# Substitutions in a minibinder against a DUF2059 domain-containing protein

A lone histidine sits among the nonpolar and acidic side chains of a largely helical site on the target, a DUF2059 domain-containing protein from Candidatus Saccharibacteria. The binder is an 83-residue helical minibinder. All structures and binding outcomes described here are computed predictions, and none comes from an experiment.

Target sequence: MFQLDDKFFEGIGIERMSPEEAAVFKQHVQEELEARIGERIMDGFSSEKLEEFEQIMDDAPGFVDNWLRLNVPDFRNDKTFAALVQNNNGQETRQVISEFASLKWLEINRPDFNQISMLVIKEMQDELKANIDKIFS

Starting binder sequence: PMSLEFLAFLVSFVLSVLFGGEGEEFEELEDEFEEILDEFEELEDEMDEDELLDAFIDAVEELVSKYGSAEIRERFMRRFRRR

Computed backbone of the complex, before any changes:
């Protein structure tokens, strides 16, 4: 979903780890950040909005097509949709349609997604810098 | 000061390193670790933070002793308990 800047890890002292430990660490950091960002992005939505997102993710019968008709008219001409279809061997499956609708839902309902992500990443980096000695001693 | 969530992240990383991060036995260890974390998350509002974190490490030490050698336990304790 996002890529960490190489300088994120250099700033916390990852060079002190063996290559094997560094790989494990990067995976753990990536997974933790994805969880934290996901939680922060979903925070504050009404139950109605959360249910809407769940219906889109689950490809509930008839829901996604109706949602797209109302919120993203002409979605098949969208460049992001075209890219998703191309990445799926040119096939416009239900999974691709649901994934596209999920991305558009987020764009509409959390236009500050990138700002939120950068804040969470900075918070995690600060925590790591403050506590990294526990990993290396 | 360190939050429970961040300490749990560090502990999870160290456990992966100490136990190799794979296999059915490690999966059982991870399941028990998550149960411990769930219990301590419920206590987060009821205990002093320093006492909570110390008790959490004590609980994880018992888990490490169940699955690991005395050497692995000592390596774990060196990272989270300074003597």
């Amino acid at each position: 979903m996002f890529q960490l800047d190489d300088k994120f890890f250099e700033g916390i002292g990852i060079e002190r780890m063996s290559p094997e430990e560094a790989a494990v660490f990067k995976q753990h950091v990536q997974e933790e950040l994805e969880a934290r960002i996901g939680e922060r992005i979903m925070d504050g939505f009404s139950s109605e909005k959360l249910e809407e997102f769940e219906q889109i993710m689950d490809d509930a019968p008839g829901f996604v097509d109706n949602w797209l008709r109302l919120n993203v008219p002409d979605f098949r001409n969208d460049k992001t949709f075209a890219a998703l279809v191309q990445n799926n061997n040119g096939q416009e499956t239900r999974q691709v349609i649901s994934e596209f609708a999920s991305l558009k839902w987020l764009e509409i309902n959390r236009p500050d997604f990138n700002q939120i992500s950068m804040l969470v990443i900075k918070e995690m980096q600060d925590e790591l810098k403050a506590n990294i000695d526990k990993i290396f001693s | 000061p360190m939050s429970l969530e961040f300490l749990a992240f560090l502990v999870s990383f160290v456990l992966s390193v100490l136990f190799g991060g794979e296999g059915e036995e490690f999966e059982e260890l991870e399941d028990e670790f998550e149960e411990i974390l769930d219990e301590f998350e419920e206590l987060e509002d009821e205990m002093d933070e320093d006492e909570l974190l110390d008790a959490f490490i004590d609980a994880v030490e018992e888990l490490v002793s169940k699955y690991g050698s005395a050497e692995i336990r000592e390596r774990f304790m060196r990272r989270f308990r300074r003597r």

The binder initially meets the target through Met2 and a face of helix 1 formed by Phe6, Phe9, Leu10, Phe13, Ser16 and Val17. Every substitution is in the binder, and each mutant is compared with the baseline, the best design up to that point.

## Phenylalanine 9 to lysine

Phe9, on helix 1, lies against target Phe25, His28, Val29, Glu32, Met124 and Leu128. With lysine in its place, predicted binding is greatly reduced. No reliable pose emerges, probably because a charged chain is a poor replacement for a ring in these mostly nonpolar surroundings.

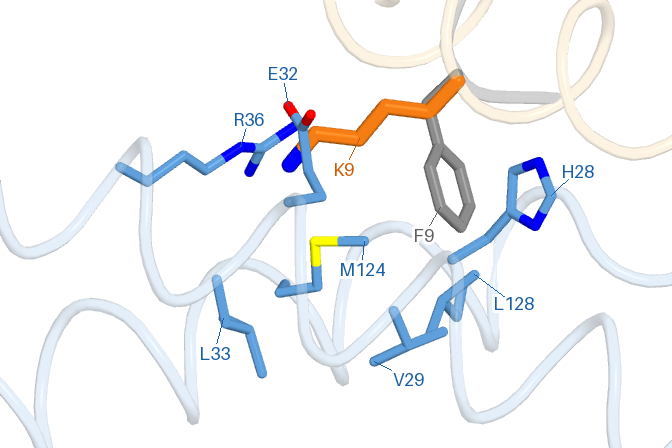
Phenylalanine 9 to lysine is laid onto the earlier pose, with the old side chain gray, the new one orange, and target residues including His28, Val29 and Met124 blue. These views use one predicted model apiece and draw its polar contacts as dashes; only those that persist from model to model count as bonds in the text.

## Phenylalanine 9 to valine and arginine 78 to tyrosine

This mutant puts valine in the same pocket and tyrosine in place of Arg78, which grazes target Ser137 from helix 4. Predicted binding is sharply reduced, and the complex cannot be modelled with confidence. Valine may be too small for the pocket, although the two substitutions cannot be separated.

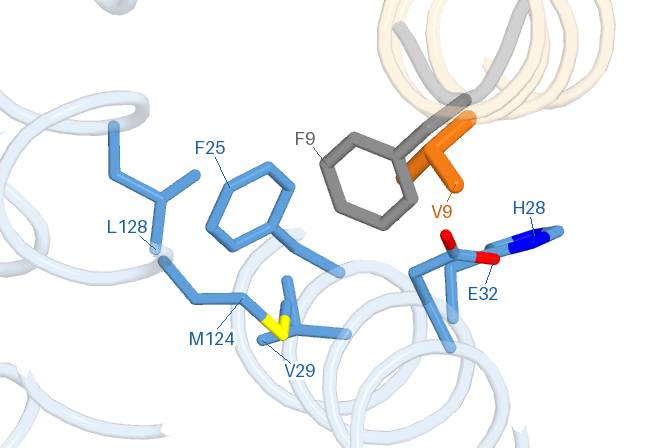
Phenylalanine 9 to valine is shown with target Phe25, Val29, Met124 and Leu128.

## Isoleucine 72 to threonine and methionine 77 to arginine

Ile72 and Met77 lie on helix 4, without lasting contact with the target. Replacing them with threonine and arginine improves predicted binding, and both substitutions enter the baseline. Neither new residue steadily touches the target, so contacts do not explain the gain, and neither can be credited alone.

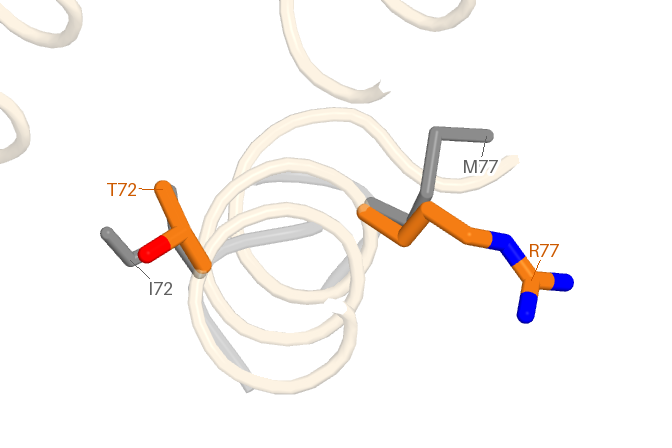
Isoleucine 72 to threonine and methionine 77 to arginine appear with no target residue close enough to draw.

## Phenylalanine 9 to lysine in the new baseline

Lysine again replaces Phe9, whose ring still rests among target Phe25, Val29, Leu128 and their neighbors. A large reduction in predicted binding follows, with no dependable pose. The helix 4 changes apparently cannot offset the loss of the ring.

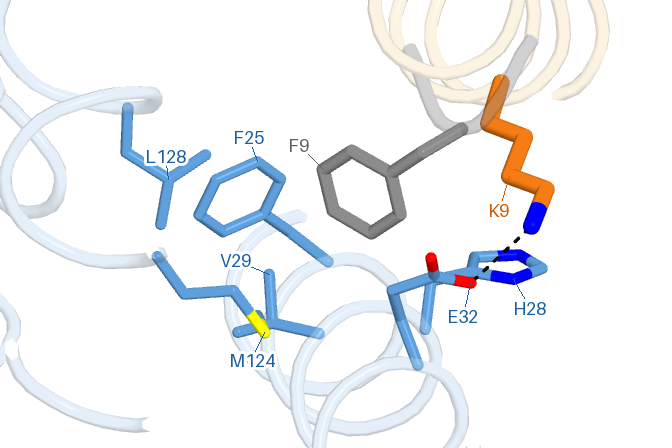
Phenylalanine 9 to lysine is shown with target Phe25, His28, Glu32 and Leu128.

## Phenylalanine 6 to glutamate

Phe6, a helical turn from Phe9, touches target Glu127, Leu128 and Asn131. Glutamate here greatly reduces predicted binding and leaves the binder's placement uncertain. It probably gives up nonpolar contact with Leu128 while bringing a negative charge near Glu127.

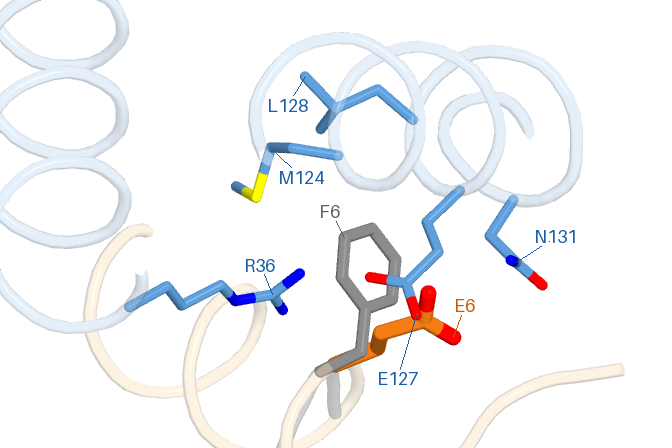
Phenylalanine 6 to glutamate is laid onto the earlier pose beside target Glu127, Leu128 and Asn131.

## Leucine 10 to alanine

Leu10, on helix 1, leans on target Ile135. When it is shortened to alanine, predicted binding is essentially unchanged, and the baseline keeps leucine. Ala10 still reaches Ile135, and binder Phe6 now does too, which may compensate for the lost bulk.

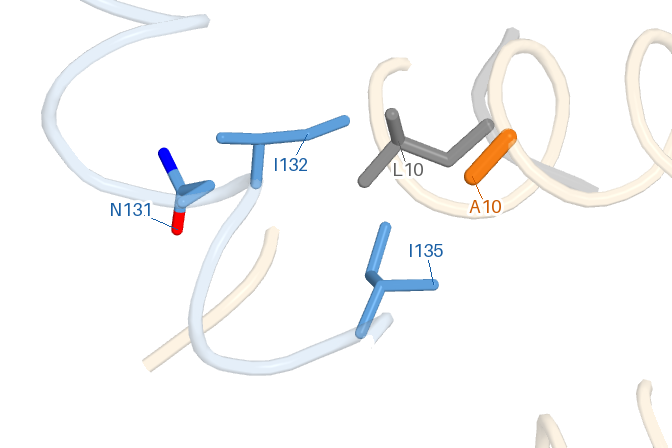
Leucine 10 to alanine is shown with target Asn131, Ile132 and Ile135.

## Serine 16 to methionine and glutamate 30 to leucine

Ser16 hydrogen bonds to target His28 from helix 1, whereas binder Glu30, on helix 2, has no persistent target partner. Methionine and leucine in their places leave predicted binding about the same, and neither is kept. Met16 rests against His28, which now hydrogen bonds to binder Ser12 and the Phe9 backbone, while Leu30 stays out of contact. The new interactions may simply balance the lost one.

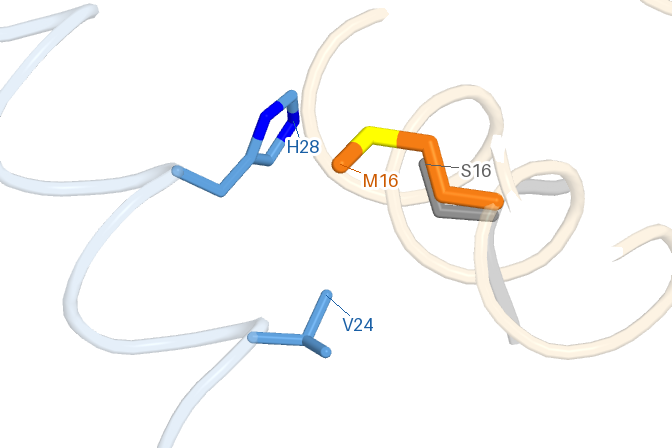
Serine 16 to methionine is shown with target Val24 and His28.

## Phenylalanine 9 to asparagine

Asparagine replaces the ring held between target Phe25, Val29, Met124 and Leu128. Predicted binding is severely reduced, and no convincing arrangement of the complex is found. A small polar amide presumably underfills the pocket and is costly to remove from water.

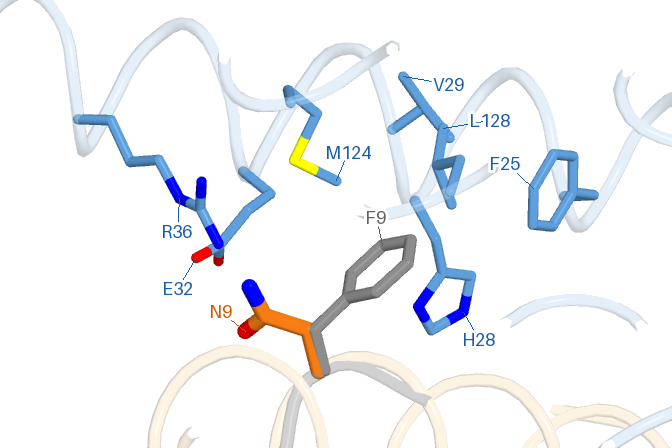
Phenylalanine 9 to asparagine is laid onto the earlier pose among target Phe25, His28, Val29 and Leu128.

## Phenylalanine 6 to methionine

Methionine takes the place of the ring beside target Glu127, Leu128 and Asn131. Predicted binding is improved, and the substitution is carried forward. Met6 keeps those partners and adds target Met124, while binder Glu5 gains contact with target Arg36. A flexible nonpolar chain may follow this surface better than a rigid ring, without the charge that glutamate brings.

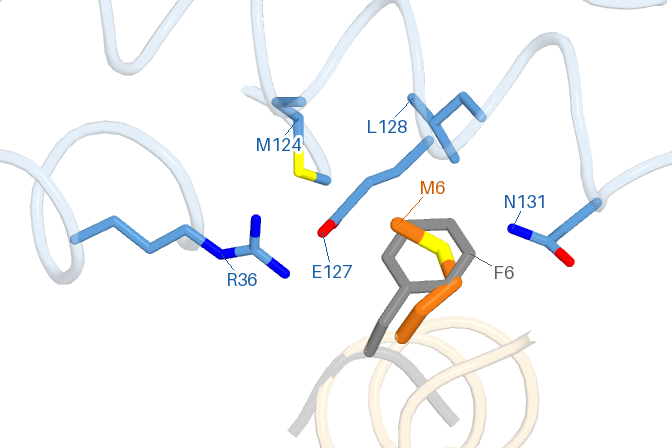
Phenylalanine 6 to methionine is shown with target Met124, Glu127, Leu128 and Asn131.

## Phenylalanine 13 to leucine

Phe13, on helix 1, covers target Met17, Val24 and Phe25. Changing it to leucine greatly reduces predicted binding, and no trustworthy pose results. Nonpolar character alone seems insufficient, perhaps because branched leucine cannot reproduce the fit of a flat ring.

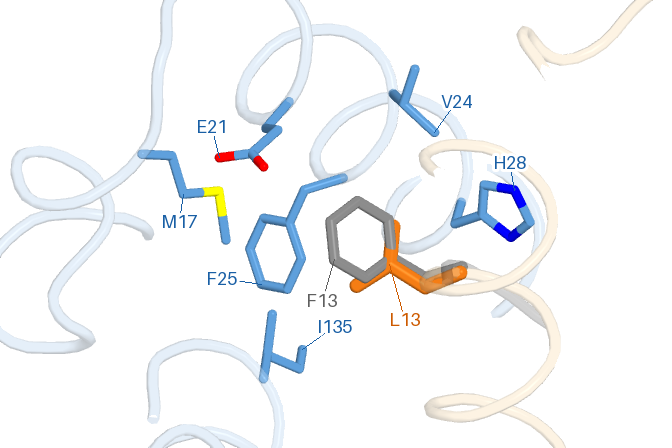
Phenylalanine 13 to leucine is shown with target Met17, Val24 and Phe25.

## Phenylalanine 13 to tyrosine

Tyrosine adds a hydroxyl to the ring that meets target Met17, Val24 and Phe25. Predicted binding is effectively unchanged, so Phe13 stays. Tyr13 retains these contacts, touches target Ile135 and hydrogen bonds to the backbone of target Glu21. The ring likely preserves the fit, with the new bond only repaying the cost of burying the hydroxyl.

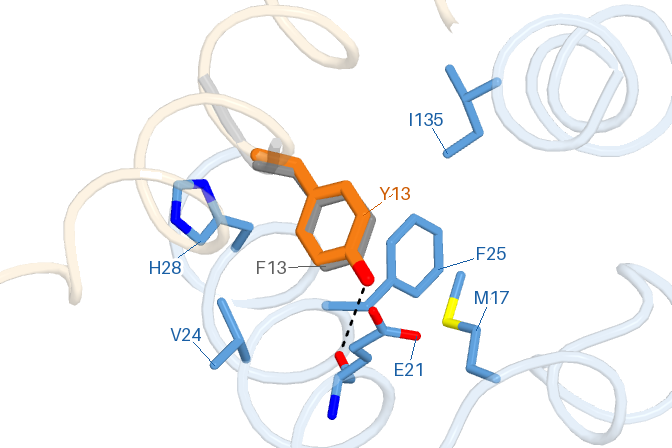
Phenylalanine 13 to tyrosine is shown with target Met17, Glu21, Phe25 and Ile135.

## Glutamate 5 to arginine

Glu5, on helix 1, lies against target Arg36 and forms a salt bridge with it, but is also close to the like charge of target Glu32. With arginine here, predicted binding is improved, and this mutant becomes the baseline. Arg5 forms salt bridges with target Glu32 and Glu39 while still touching Arg36. Pairing with the acids appears to outweigh repulsion between the arginines.

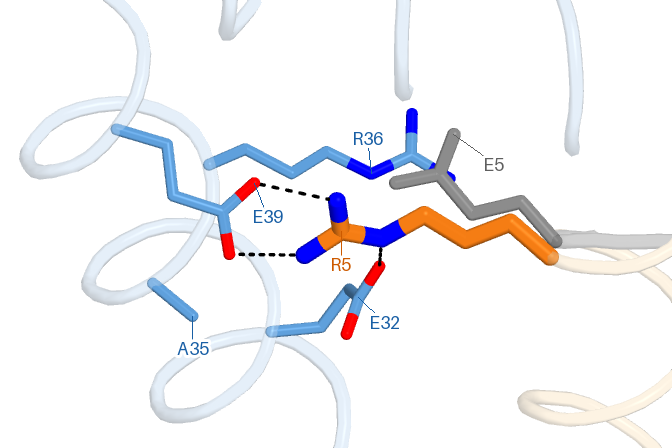
Glutamate 5 to arginine is shown with target Glu32, Ala35, Arg36 and Glu39.

## Phenylalanine 9 to histidine

Histidine offers a different ring to the pocket where Phe9 meets target Phe25, His28, Val29 and Leu128. The result is a large reduction in predicted binding, without a reliable pose. Aromaticity alone seems inadequate: together with lysine and asparagine, this smaller, more polar ring suggests a need for nonpolar bulk.

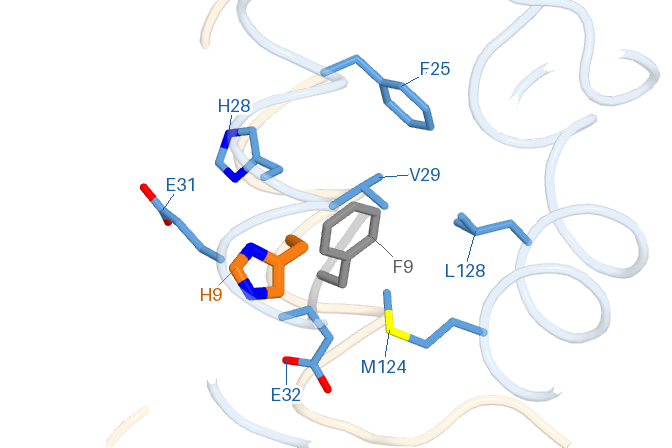
Phenylalanine 9 to histidine is shown with target Phe25, His28, Val29 and Leu128.

## Serine 12 to arginine

Ser12, on helix 1, only brushes target His28. Arginine leaves predicted binding much as it was and is not adopted. Arg12 and binder Phe13 both settle against His28, but the added contact may be offset by the cost of ordering a long side chain.

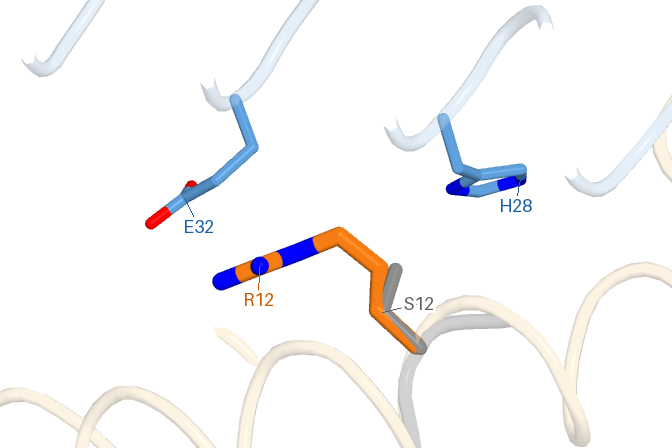
Serine 12 to arginine is shown with target His28 and Glu32.

## Phenylalanine 80 to glycine

Phe80 reaches target Ile135 from helix 4, and glycine removes its side chain. Predicted binding shows no clear change, and the baseline stands. Gly80 has no lasting target contact, which suggests that this interaction is dispensable, perhaps because helix 1 also covers Ile135.

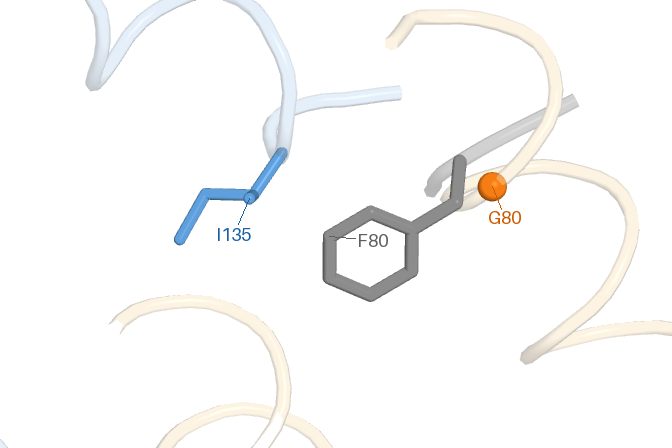
Phenylalanine 80 to glycine is shown with target Ile135.

## Arginine 79 to glutamine

Arg79, on helix 4, forms a salt bridge with target Glu21 and touches target Ile135. With glutamine, predicted binding is practically unchanged, so arginine remains. Gln79 loses the bridge but keeps Ile135, and binder Phe80 gains target Lys134. The bridge may contribute little, or the new contact may make up for it.

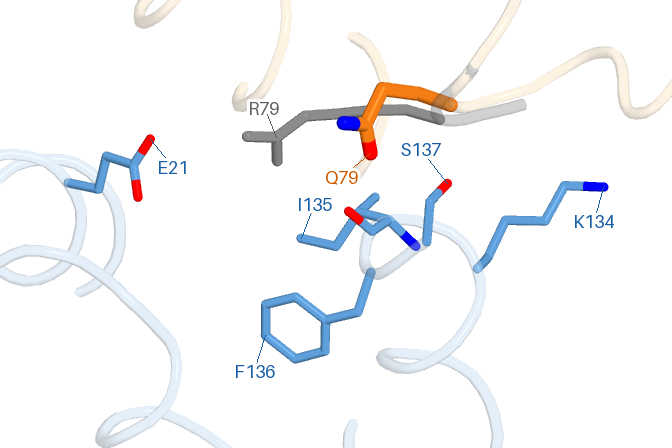
Arginine 79 to glutamine is shown with target Glu21, Lys134 and Ile135.

## Phenylalanine 13 to proline

In this baseline Phe13 touches target Met17, Val24, Phe25 and Ile135. Proline reduces predicted binding and is not kept. Pro13 meets target Glu21, Val24 and Phe25, while binder Met2 gains target Ile135 and binder Leu10 gains target Ile132 and Phe136. However, binder Arg5, Met6 and Ser16 lose their respective links to target Glu39, Met124 and His28. Removing the aromatic ring and a backbone hydrogen bond donor probably shifts helix 1. Why proline costs less than leucine is unclear.

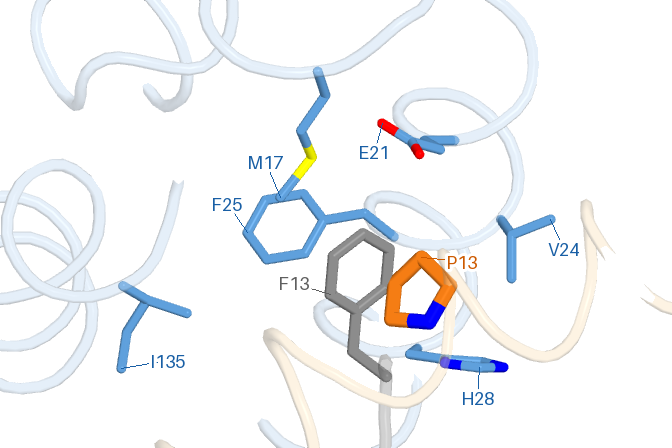
Phenylalanine 13 to proline is shown with target Met17, Glu21, Val24 and Phe25.

## Arginine 82 to aspartate

Arg82, in the binder's terminal loop, rests on target Ser137. Reversing its charge with aspartate leaves predicted binding about the same, and the baseline is retained. Asp82 makes no sustained target contact, so this peripheral interaction probably matters little.

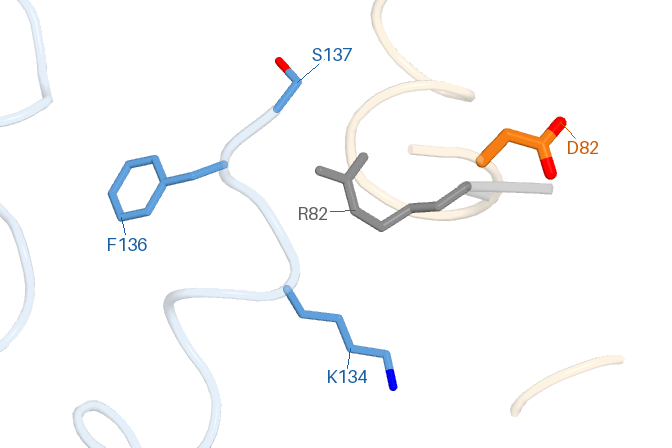
Arginine 82 to aspartate is shown with target Lys134, Phe136 and Ser137.

## The resulting design and the preferences of the site

The best design combines glutamate 5 to arginine, phenylalanine 6 to methionine, isoleucine 72 to threonine and methionine 77 to arginine. Its predicted binding is greatly improved over the start, and its interface is modelled with confidence.

Final binder sequence: PMSLRMLAFLVSFVLSVLFGGEGEEFEELEDEFEEILDEFEELEDEMDEDELLDAFIDAVEELVSKYGSAETRERFRRRFRRR

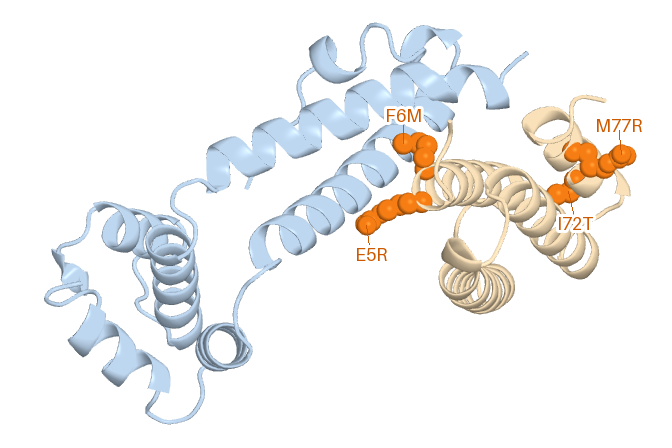
The final complex is shown with the target pale blue, the binder pale orange and the side chains that differ from the start as orange spheres.

The predictions favor an interface carried by binder helix 1. Position 9 prefers phenylalanine to every replacement tried in the pocket around target Phe25, Val29, Met124 and Leu128. Position 13 favors an aromatic ring, either phenylalanine or tyrosine, over target Met17, Val24 and Phe25. Position 6 suits a nonpolar chain, with methionine the best of those tried, and position 5 suits arginine facing target Glu32 and Glu39.

Binder positions 10, 12, 16, 79, 80 and 82 tolerate the substitutions tried, while Thr72 and Arg77 are favored as a pair for reasons the contacts do not reveal. The predictions argue against small, polar or charged residues at position 9, glutamate at position 6, and leucine or proline at position 13.